Q: The target is a probable nicotinate-nucleotide adenylyltransferase from Candidatus Cloacimonadota.

Target sequence: MRRILFFGGTFDPIHYAHLIIAEDILQEQKIQTILFLPSLRPPHKECVASFNDRVRMVNLAIKDNAALECSDIEGVLPAPSYTINTLRALKERMQIDHIAFIIGMDSAVEFSTWKDPDALLNEFEILVIPRPGYSQDGVSERFSKKMNFLGTRMIDISSTEIRERIKKGRDINYLTPDVVIHHIMEKNLYR

Starting minibinder sequence: QNRPNISKENLEQIKSKTREILKKYGEGKEFFKEAKKLRKKFTEEKGVDVVDFIIAVNIVLEEVD

Structure prediction before any mutation:
């Protein structure tokens, strides 16, 4: 079975940094598909948009890209939604030997707060993308030894900035695709 | 897990249609465009999980590797 890469995150909302970096990873890793894996309940923050809206926004953003897909599996797994449990369920369901999971440097810095972080690193490949304001030096040496730090470009767009702009009535053009902006406005998200 | 595994009927249909697309286009950009159209049909009309769909496609691709 071919190697399958999941791109983890809240995607609250998805934006161009996610999309551009996903394309860079497809080329660098010589793989055919990346699956976005929206988290149901991230351990250290409360999502503003519902899980279903976040999944829908991801699907809208990737609609015309043949190499990108989205999985809503965390929405149908038993609570609580810990990443290690999600990846174990995917591995069993898919009957595959290898899952790679992509996280941001911000998540790698906070990796000690994840459920069973040492087991997660022993059972799965963790790929880390650069993020503005976060350094590999901020990752515990115990974890960083077992992570793969990618050299993808750094793009200074965050979901937090997008949500803050919307709350202040500011424009978010060019930070995320128009189809995502239209969904945000239609559902009155982030106000 | 609450979501059932893909039915044998759906699995074989996806594999059969994937083989047709692969025979027509080969493995490349056009193949993956057509596979994504097929994915939308099975996920939206038959409730097939996207992960199960990708597995079915990969089974076919492994047949030629």
């Amino acid at each position: 079975m071919r190697r399958i890469l999941f791109f983890g995150g809240t995607f609250d909302p998805i934006h161009y940094a996610h999309l551009i970096i996903a394309e860079d990873i497809l080329q660098e890793q010589k793989i055919q598909t990346i699956l976005f894996l929206p988290s149901l309940r991230p351990p250290h923050k409360e999502c503003v948009a519902s899980f279903n809206d976040r999944v829908r926004m991801v699907n809208l953003a990737i609609k015309d890209n043949a190499a990108l897909e989205c999985s809503d599996i965390e929405g149908v797994l038993p609570a609580p939604s810990y990443t290690i449990n999600t990846l174990r369920a995917l591995k069993e369901r898919m009957q595959i030997d290898h899952i790679a999971f992509i996280i941001g440097m911000d998540s790698a810095v906070e990796f000690s707060t994840w459920k069973d972080p040492d087991a997660l690193l022993n059972e799965f490949e963790i790929l880390v993308i650069p993020r503005p304001g976060y350094s590999q030096d901020g990752v515990s040496e115990r974890f960083s030894k077992k992570m793969n730090f990618l050299g993808t470009r750094m793009i200074d767009i965050s979901s937090t900035e997008i949500r803050e702009r919307i709350k202040k009535g500011r424009d978010i053009n060019y930070l995320t695709p128009d189809v995502v902006i239209h969904h945000i406005m239609e559902k009155n998200l982030y106000r | 897990q609450n979501r059932p595994n893909i039915s044998k009927e759906n699995l074989e249909q996806i594999k059969s249609k994937t083989r047709e697309i692969l025979k027509k286009y080969g493995e490349g950009k056009e193949f993956f465009k057509e596979a994504k159209k097929l994915r939308k049909k099975f996920t939206e009309e038959k409730g097939v999980d996207v992960v199960d769909f990708i597995i079915a496609v990969n089974i076919v691709l492994e047949e030629v590797d």

A: All the structures and binding outcomes discussed here are computed predictions, not measurements.

Q: What does threonine in place of the binder's Lys36 do?

A: It is predicted to be strongly deleterious. From helix 2, Lys36 hydrogen-bonds to the backbone of the target's Ile62, Asn65 and Leu68. Threonine is probably too short to reach those atoms, and the mutant has no reliably modelled binding position. The starting sequence remains the working design.

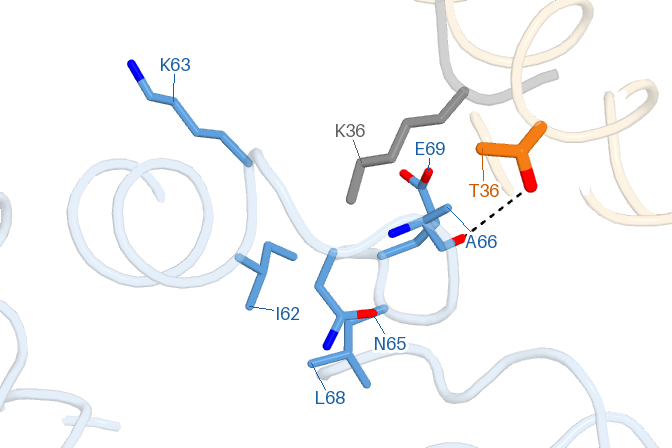
Threonine (orange) in place of binder Lys36 (gray), with target residues including Ile62, Asn65 and Leu68 in blue. These views use one predicted model apiece and draw its polar contacts as dashes; the description keeps to bonds found in a majority of the models.

Q: What about lysine in place of Val51, with tryptophan in place of Asp65?

A: This pair is also predicted to be strongly deleterious. Val51, in helix 3, rests against the target's Met94, while Asp65, at the binder's end, forms a salt bridge with target Arg2. Burying a charge or losing that bridge could each hurt, but the mutant's placement is too uncertain to tell.

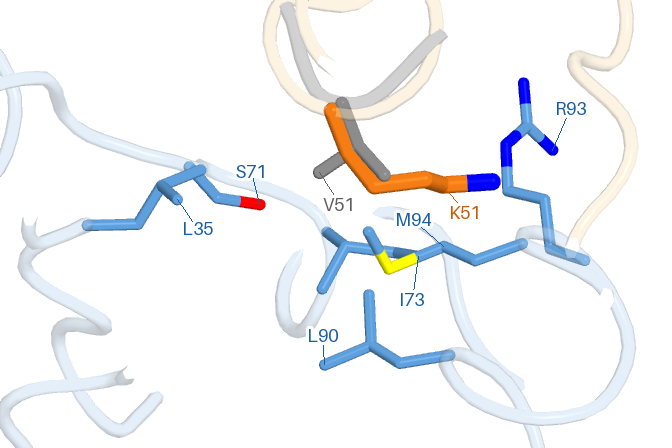
Lysine in place of Val51, overlaid on the earlier pose near target Leu90 and Met94.

Q: And arginine in place of Ile59?

A: That is predicted to be beneficial, and it enters the working design. Ile59, in helix 3, has no stable contact with the target, and arginine only grazes the target's Met94 and Gln95. A polar side chain may suit this edge better, though such light contacts explain little.

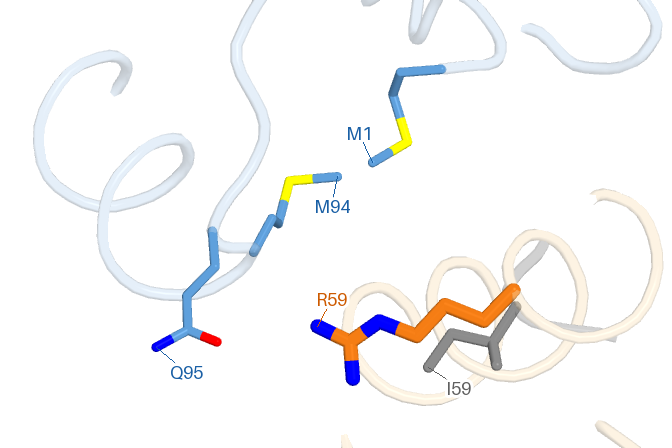
Arginine in place of Ile59, with target Met1, Met94 and Gln95.

Q: How does a mutant fare with glutamine in place of Glu27, valine in place of Lys33 and histidine in place of Val50?

A: The prediction is strongly deleterious. Beforehand, the binder's loop residue Glu27 pairs with target Arg2, Lys33 brushes target Ala66, and Val50 lightly meets target Glu69 and Cys70. Glutamine removes a charge and histidine may crowd the interface, but no dependable complex emerges and the blame cannot be divided.

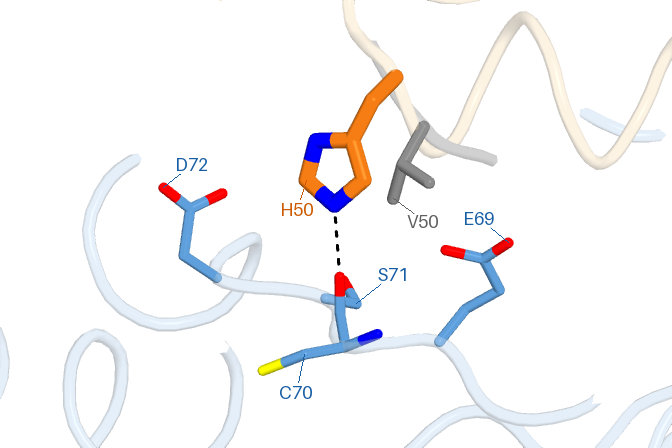
Histidine in place of Val50, beside target Glu69 through Asp72.

Q: Suppose the binder has glycine in place of Arg3, glutamine in place of Asn5 and leucine in place of Glu27?

A: Together they are predicted to be strongly deleterious. All three sit in loops. Arg3 has a salt bridge to target Asp72 and touches target Val76 and Arg93, while Asn5 only skims that arginine. The substitutions remove the charged partners of both Asp72 and Arg2 on the target, but without a trustworthy pose the cause stays open.

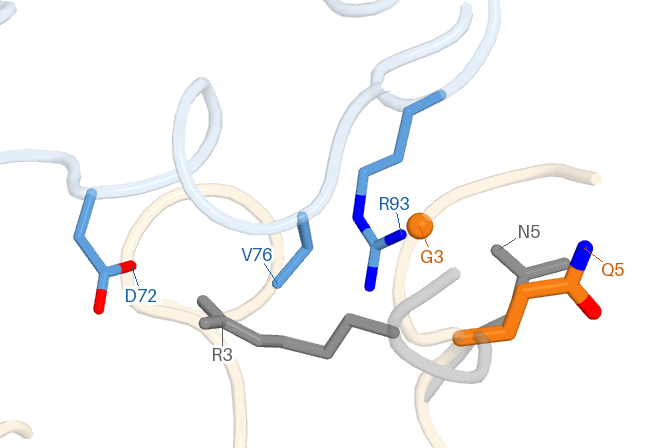
Glycine in place of Arg3 and glutamine in place of Asn5, overlaid on the earlier pose near target Asp72, Val76 and Arg93.

Q: What if glycine in place of Arg3 comes with methionine in place of Asp49?

A: That combination is predicted to be beneficial, and both are kept. Gly3 gives up the salt bridge to target Asp72. However, the binder's loop residue Asp49 holds a negative charge near that same aspartate, whereas methionine is uncharged and packs against target Ile73. Less repulsion and more hydrophobic contact plausibly outweigh the loss. The binder's Asn2 also gains contacts with target Leu77 and Arg93, and its Ile55 with target Ile96.

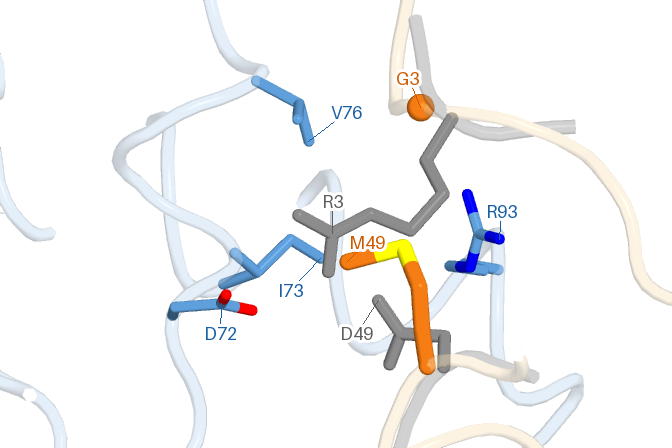
Glycine in place of Arg3 and methionine in place of Asp49, with target Asp72, Ile73, Val76 and Arg93.

Q: What comes of aspartate in place of Gly3 and tryptophan in place of Glu27?

A: They are predicted to be strongly deleterious. Trp27 lies against the target's Arg2 and Gln32 but cannot keep the salt bridge. Asp3 loses glycine's faint contacts with target Val76 and Arg93, and the new contacts of binder Asn2 and Ile55 disappear. Either substitution could be responsible.

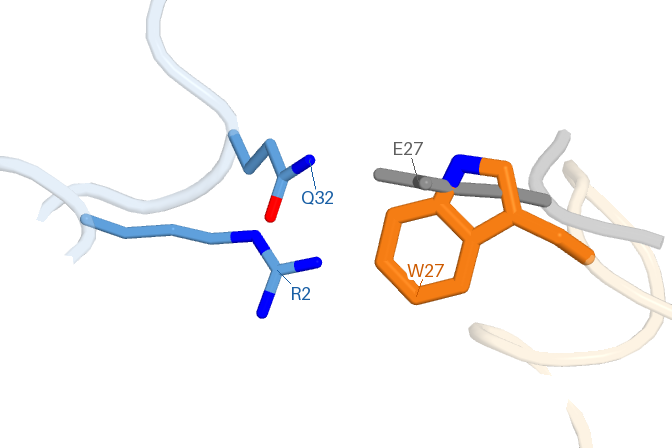
Tryptophan in place of Glu27, with target Arg2 and Gln32.

Q: Does lysine in place of Arg59 matter?

A: It is predicted to be neutral, so arginine stays. Lysine loses the light touch on target Met94 and Gln95, and binder Ile55 and Glu62 shed contacts too. Arginine's particular contacts therefore seem dispensable, and a long, positively charged side chain may be enough.

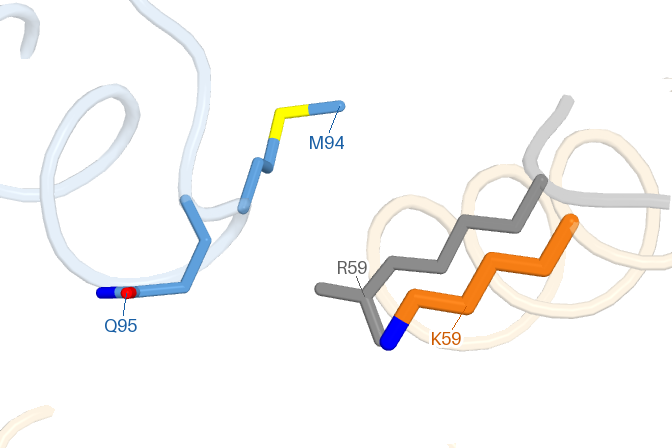
Lysine in place of Arg59, with target Met94 and Gln95.

Q: And asparagine in place of Asp52?

A: This one is predicted to be deleterious. Asp52, in helix 3, forms a salt bridge with the target's Arg93. Asparagine is similar in size but uncharged, and merely brushes target Met94, which suggests that the negative charge is what counts here.

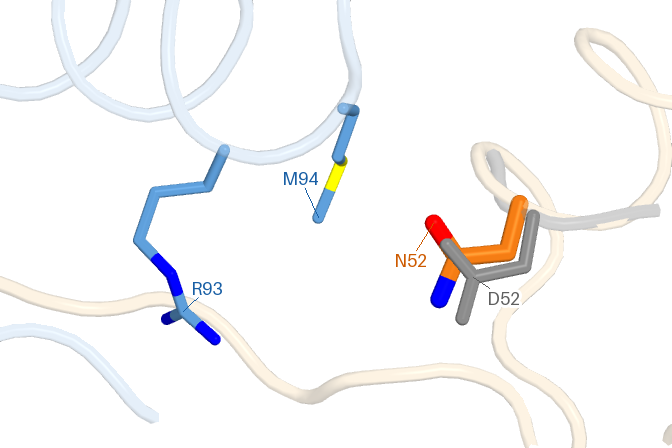
Asparagine in place of Asp52, with target Arg93 and Met94.

Q: How about threonine in place of Lys33, plus aspartate in place of Glu62?

A: The predicted effect is neutral, and neither is kept. Thr33, in helix 2, grazes target Ala66 just as lysine does. Glu62, in helix 3, hydrogen-bonds to the backbone of target Met1 and Arg2, while the shorter aspartate hardly reaches Arg2. Those bonds appear to contribute little.

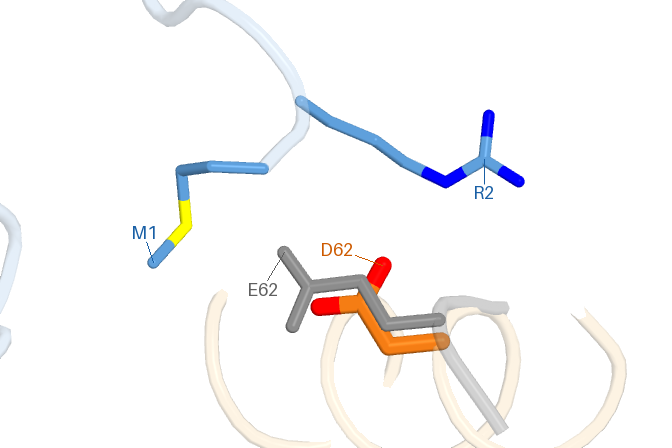
Aspartate in place of Glu62, with target Met1 and Arg2.

Q: What happens with tyrosine in place of Lys36?

A: Tyrosine is predicted to be strongly deleterious, leaving no well-defined complex. It is longer than threonine, but its rigid ring and single hydroxyl probably cannot imitate lysine's ammonium group, which can donate hydrogen bonds to the backbone of target Ile62, Asn65 and Leu68 at once.

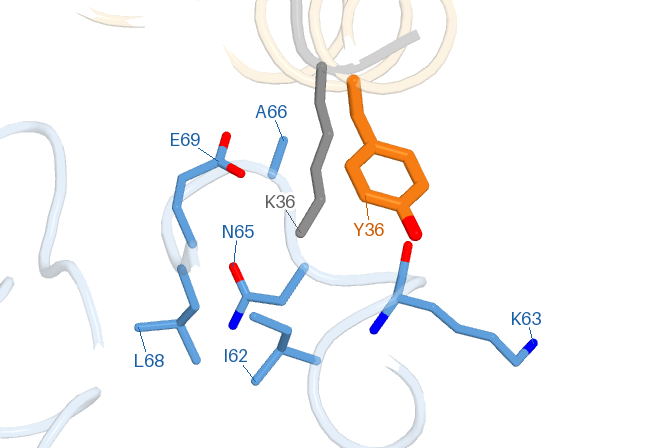
Tyrosine in place of Lys36, near target Ile62, Asn65 and Leu68.

Q: And tyrosine in place of Ile55?

A: Here the prediction is beneficial, and Tyr55 joins the working design. Isoleucine at this helix 3 position contacts the target's Met1, Met94 and Ile96, while tyrosine lies against its Met94 and Gln95. A ring with a polar tip may suit that partly polar surface. Binder Met49, Val50 and Ile54 gain packing as Asn2 and Pro4 lose contacts, so the benefit may involve a broader resettling.

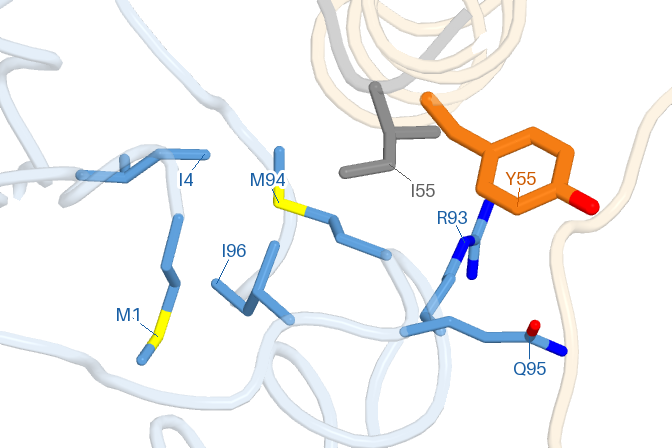
Tyrosine in place of Ile55, near target Met1, Met94, Gln95 and Ile96.

Q: What of serine in place of Lys36, arginine in place of Lys40 and leucine in place of Met49?

A: This mutant is predicted to be strongly deleterious. Ser36 still touches target Ala66 but loses lysine's hydrogen bonds to the backbone. Arg40 preserves a bond to the backbone of target Lys63, and Leu49 makes only glancing contacts, no longer reaching target Ile73. Losing Lys36 is the likeliest cause, given the single substitutions there, though leucine may contribute.

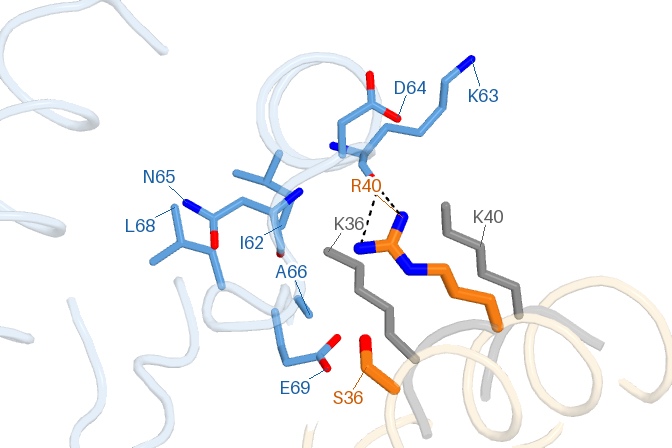
Serine in place of Lys36 and arginine in place of Lys40, near target Ile62, Lys63, Asn65 and Ala66.

Q: How do isoleucine in place of Asn2, aspartate in place of Asn5 and glutamine in place of Lys40 fare?

A: They are predicted to be beneficial, and all three are carried forward. The contacts do not show why. Asn2 packs against target Glu92 and shares a backbone hydrogen bond with target Arg93, whereas Ile2 only skims target Glu92 and Gln95. Asp5 keeps a faint contact with target Arg93, and Gln40, in helix 2, keeps the bond to target Lys63.

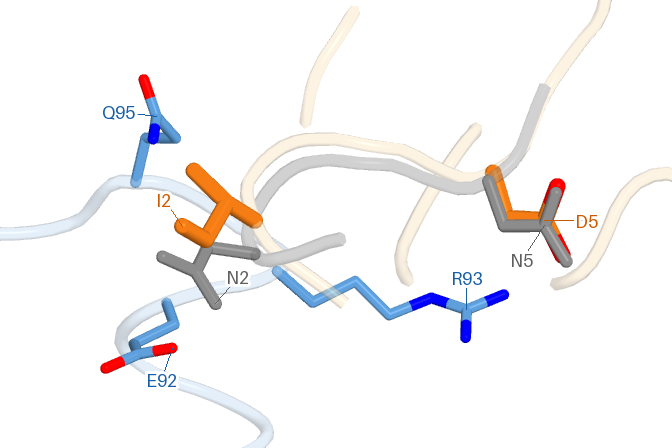
Isoleucine in place of Asn2 and aspartate in place of Asn5, with target Glu92, Arg93 and Gln95.

Q: What about glutamine in place of Ile2, arginine in place of Met49 and valine in place of Tyr55?

A: The set is predicted to be strongly deleterious. Arg49 gains a salt bridge with target Asp72, but loses the packing against target Ile73 and brings a positive charge near target Arg93. Val55 retains target Met94 but not Gln95, and Gln2 remains peripheral. Repulsion and reduced packing may both be involved.

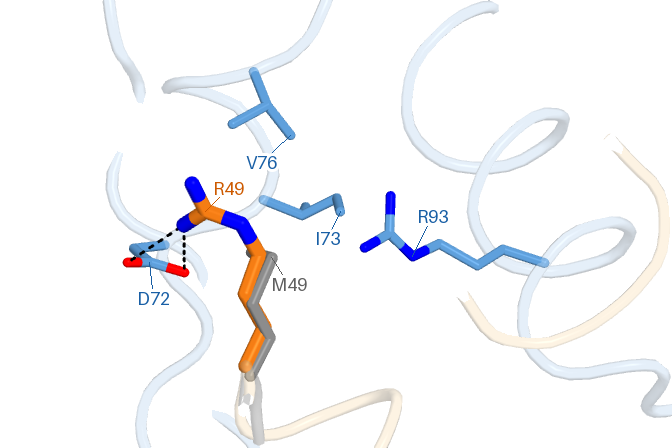
Arginine in place of Met49, with target Asp72, Ile73, Val76 and Arg93.

Q: What does glutamine in place of Glu62 do?

A: It is predicted to be neutral and is not adopted. In the current working design Glu62 has no lasting contact with the target, and neither does glutamine, so there is probably little to gain or lose.

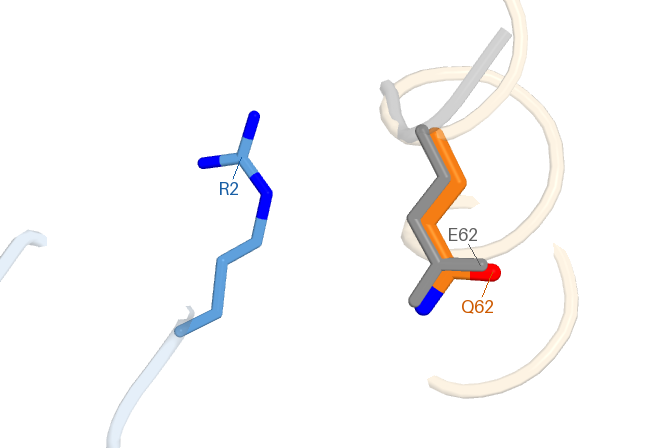
Glutamine in place of Glu62, with target Arg2.

Q: And valine in place of Glu27, methionine in place of Asn58 and glutamine in place of Leu61?

A: These too are predicted to be neutral, leaving the working design unchanged. In helix 3, Asn58 just reaches target Ile4, while methionine packs against target Ile4, Met94 and Ile96, with no net gain for the mutant. Neither residue at position 61 engages the target, and Val27 grazes target Gln32. Glu27 already lacks its salt bridge in this working design, which may explain why replacing it is now tolerated.

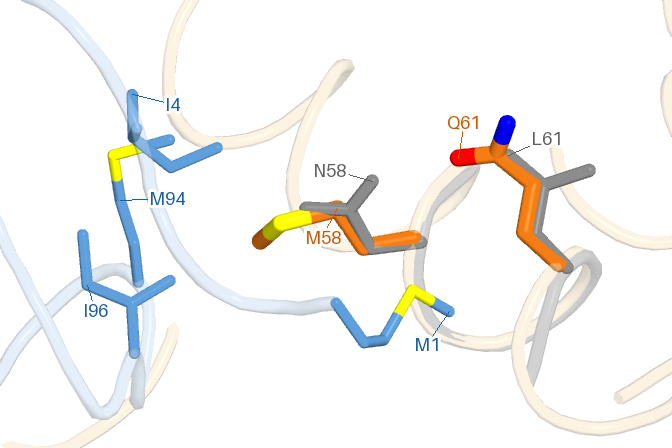
Methionine in place of Asn58 and glutamine in place of Leu61, with target Met1, Ile4, Met94 and Ile96.

Q: Which design ranks highest overall?

A: It is the working design with Ile2, Gly3, Asp5, Gln40, Met49, Tyr55 and Arg59. Together these substitutions are predicted to be strongly beneficial relative to the start, and the interface is modelled with confidence.

Its sequence: QIGPDISKENLEQIKSKTREILKKYGEGKEFFKEAKKLRQKFTEEKGVMVVDFIYAVNRVLEEVD

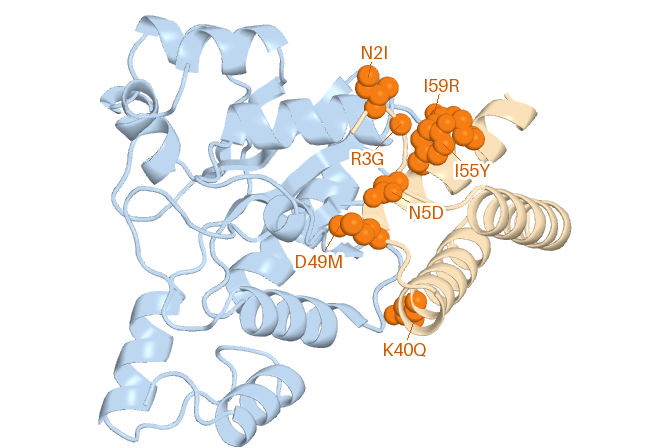
The whole final complex, with the target pale blue, the binder pale orange and side chains that differ from the start as orange spheres.

Q: What does this target want from a binder?

A: Above all, the predictions favor lysine at binder position 36, bonding to the backbone of target Ile62, Asn65 and Leu68. They also favor a negative charge at 52, facing target Arg93, and tyrosine over isoleucine at 55, against target Met94 and Gln95. Position 49 lies near target Asp72, Ile73 and Arg93 and seems to suit a long, uncharged methionine, although it never changes alone.

Around these, the modelled binder sets hydrophobic Val51 and Ile54 against target Met94, and pairs Arg39 with target Glu69. Arginine or lysine serves at 59, while position 62 tolerates conservative changes.

The predictions argue against short or aromatic residues at 36 and against neutralizing Asp52. Less directly, combined substitutions suggest avoiding either charge at 49, lysine at 51, and the removal of Glu27 while it still pairs with target Arg2.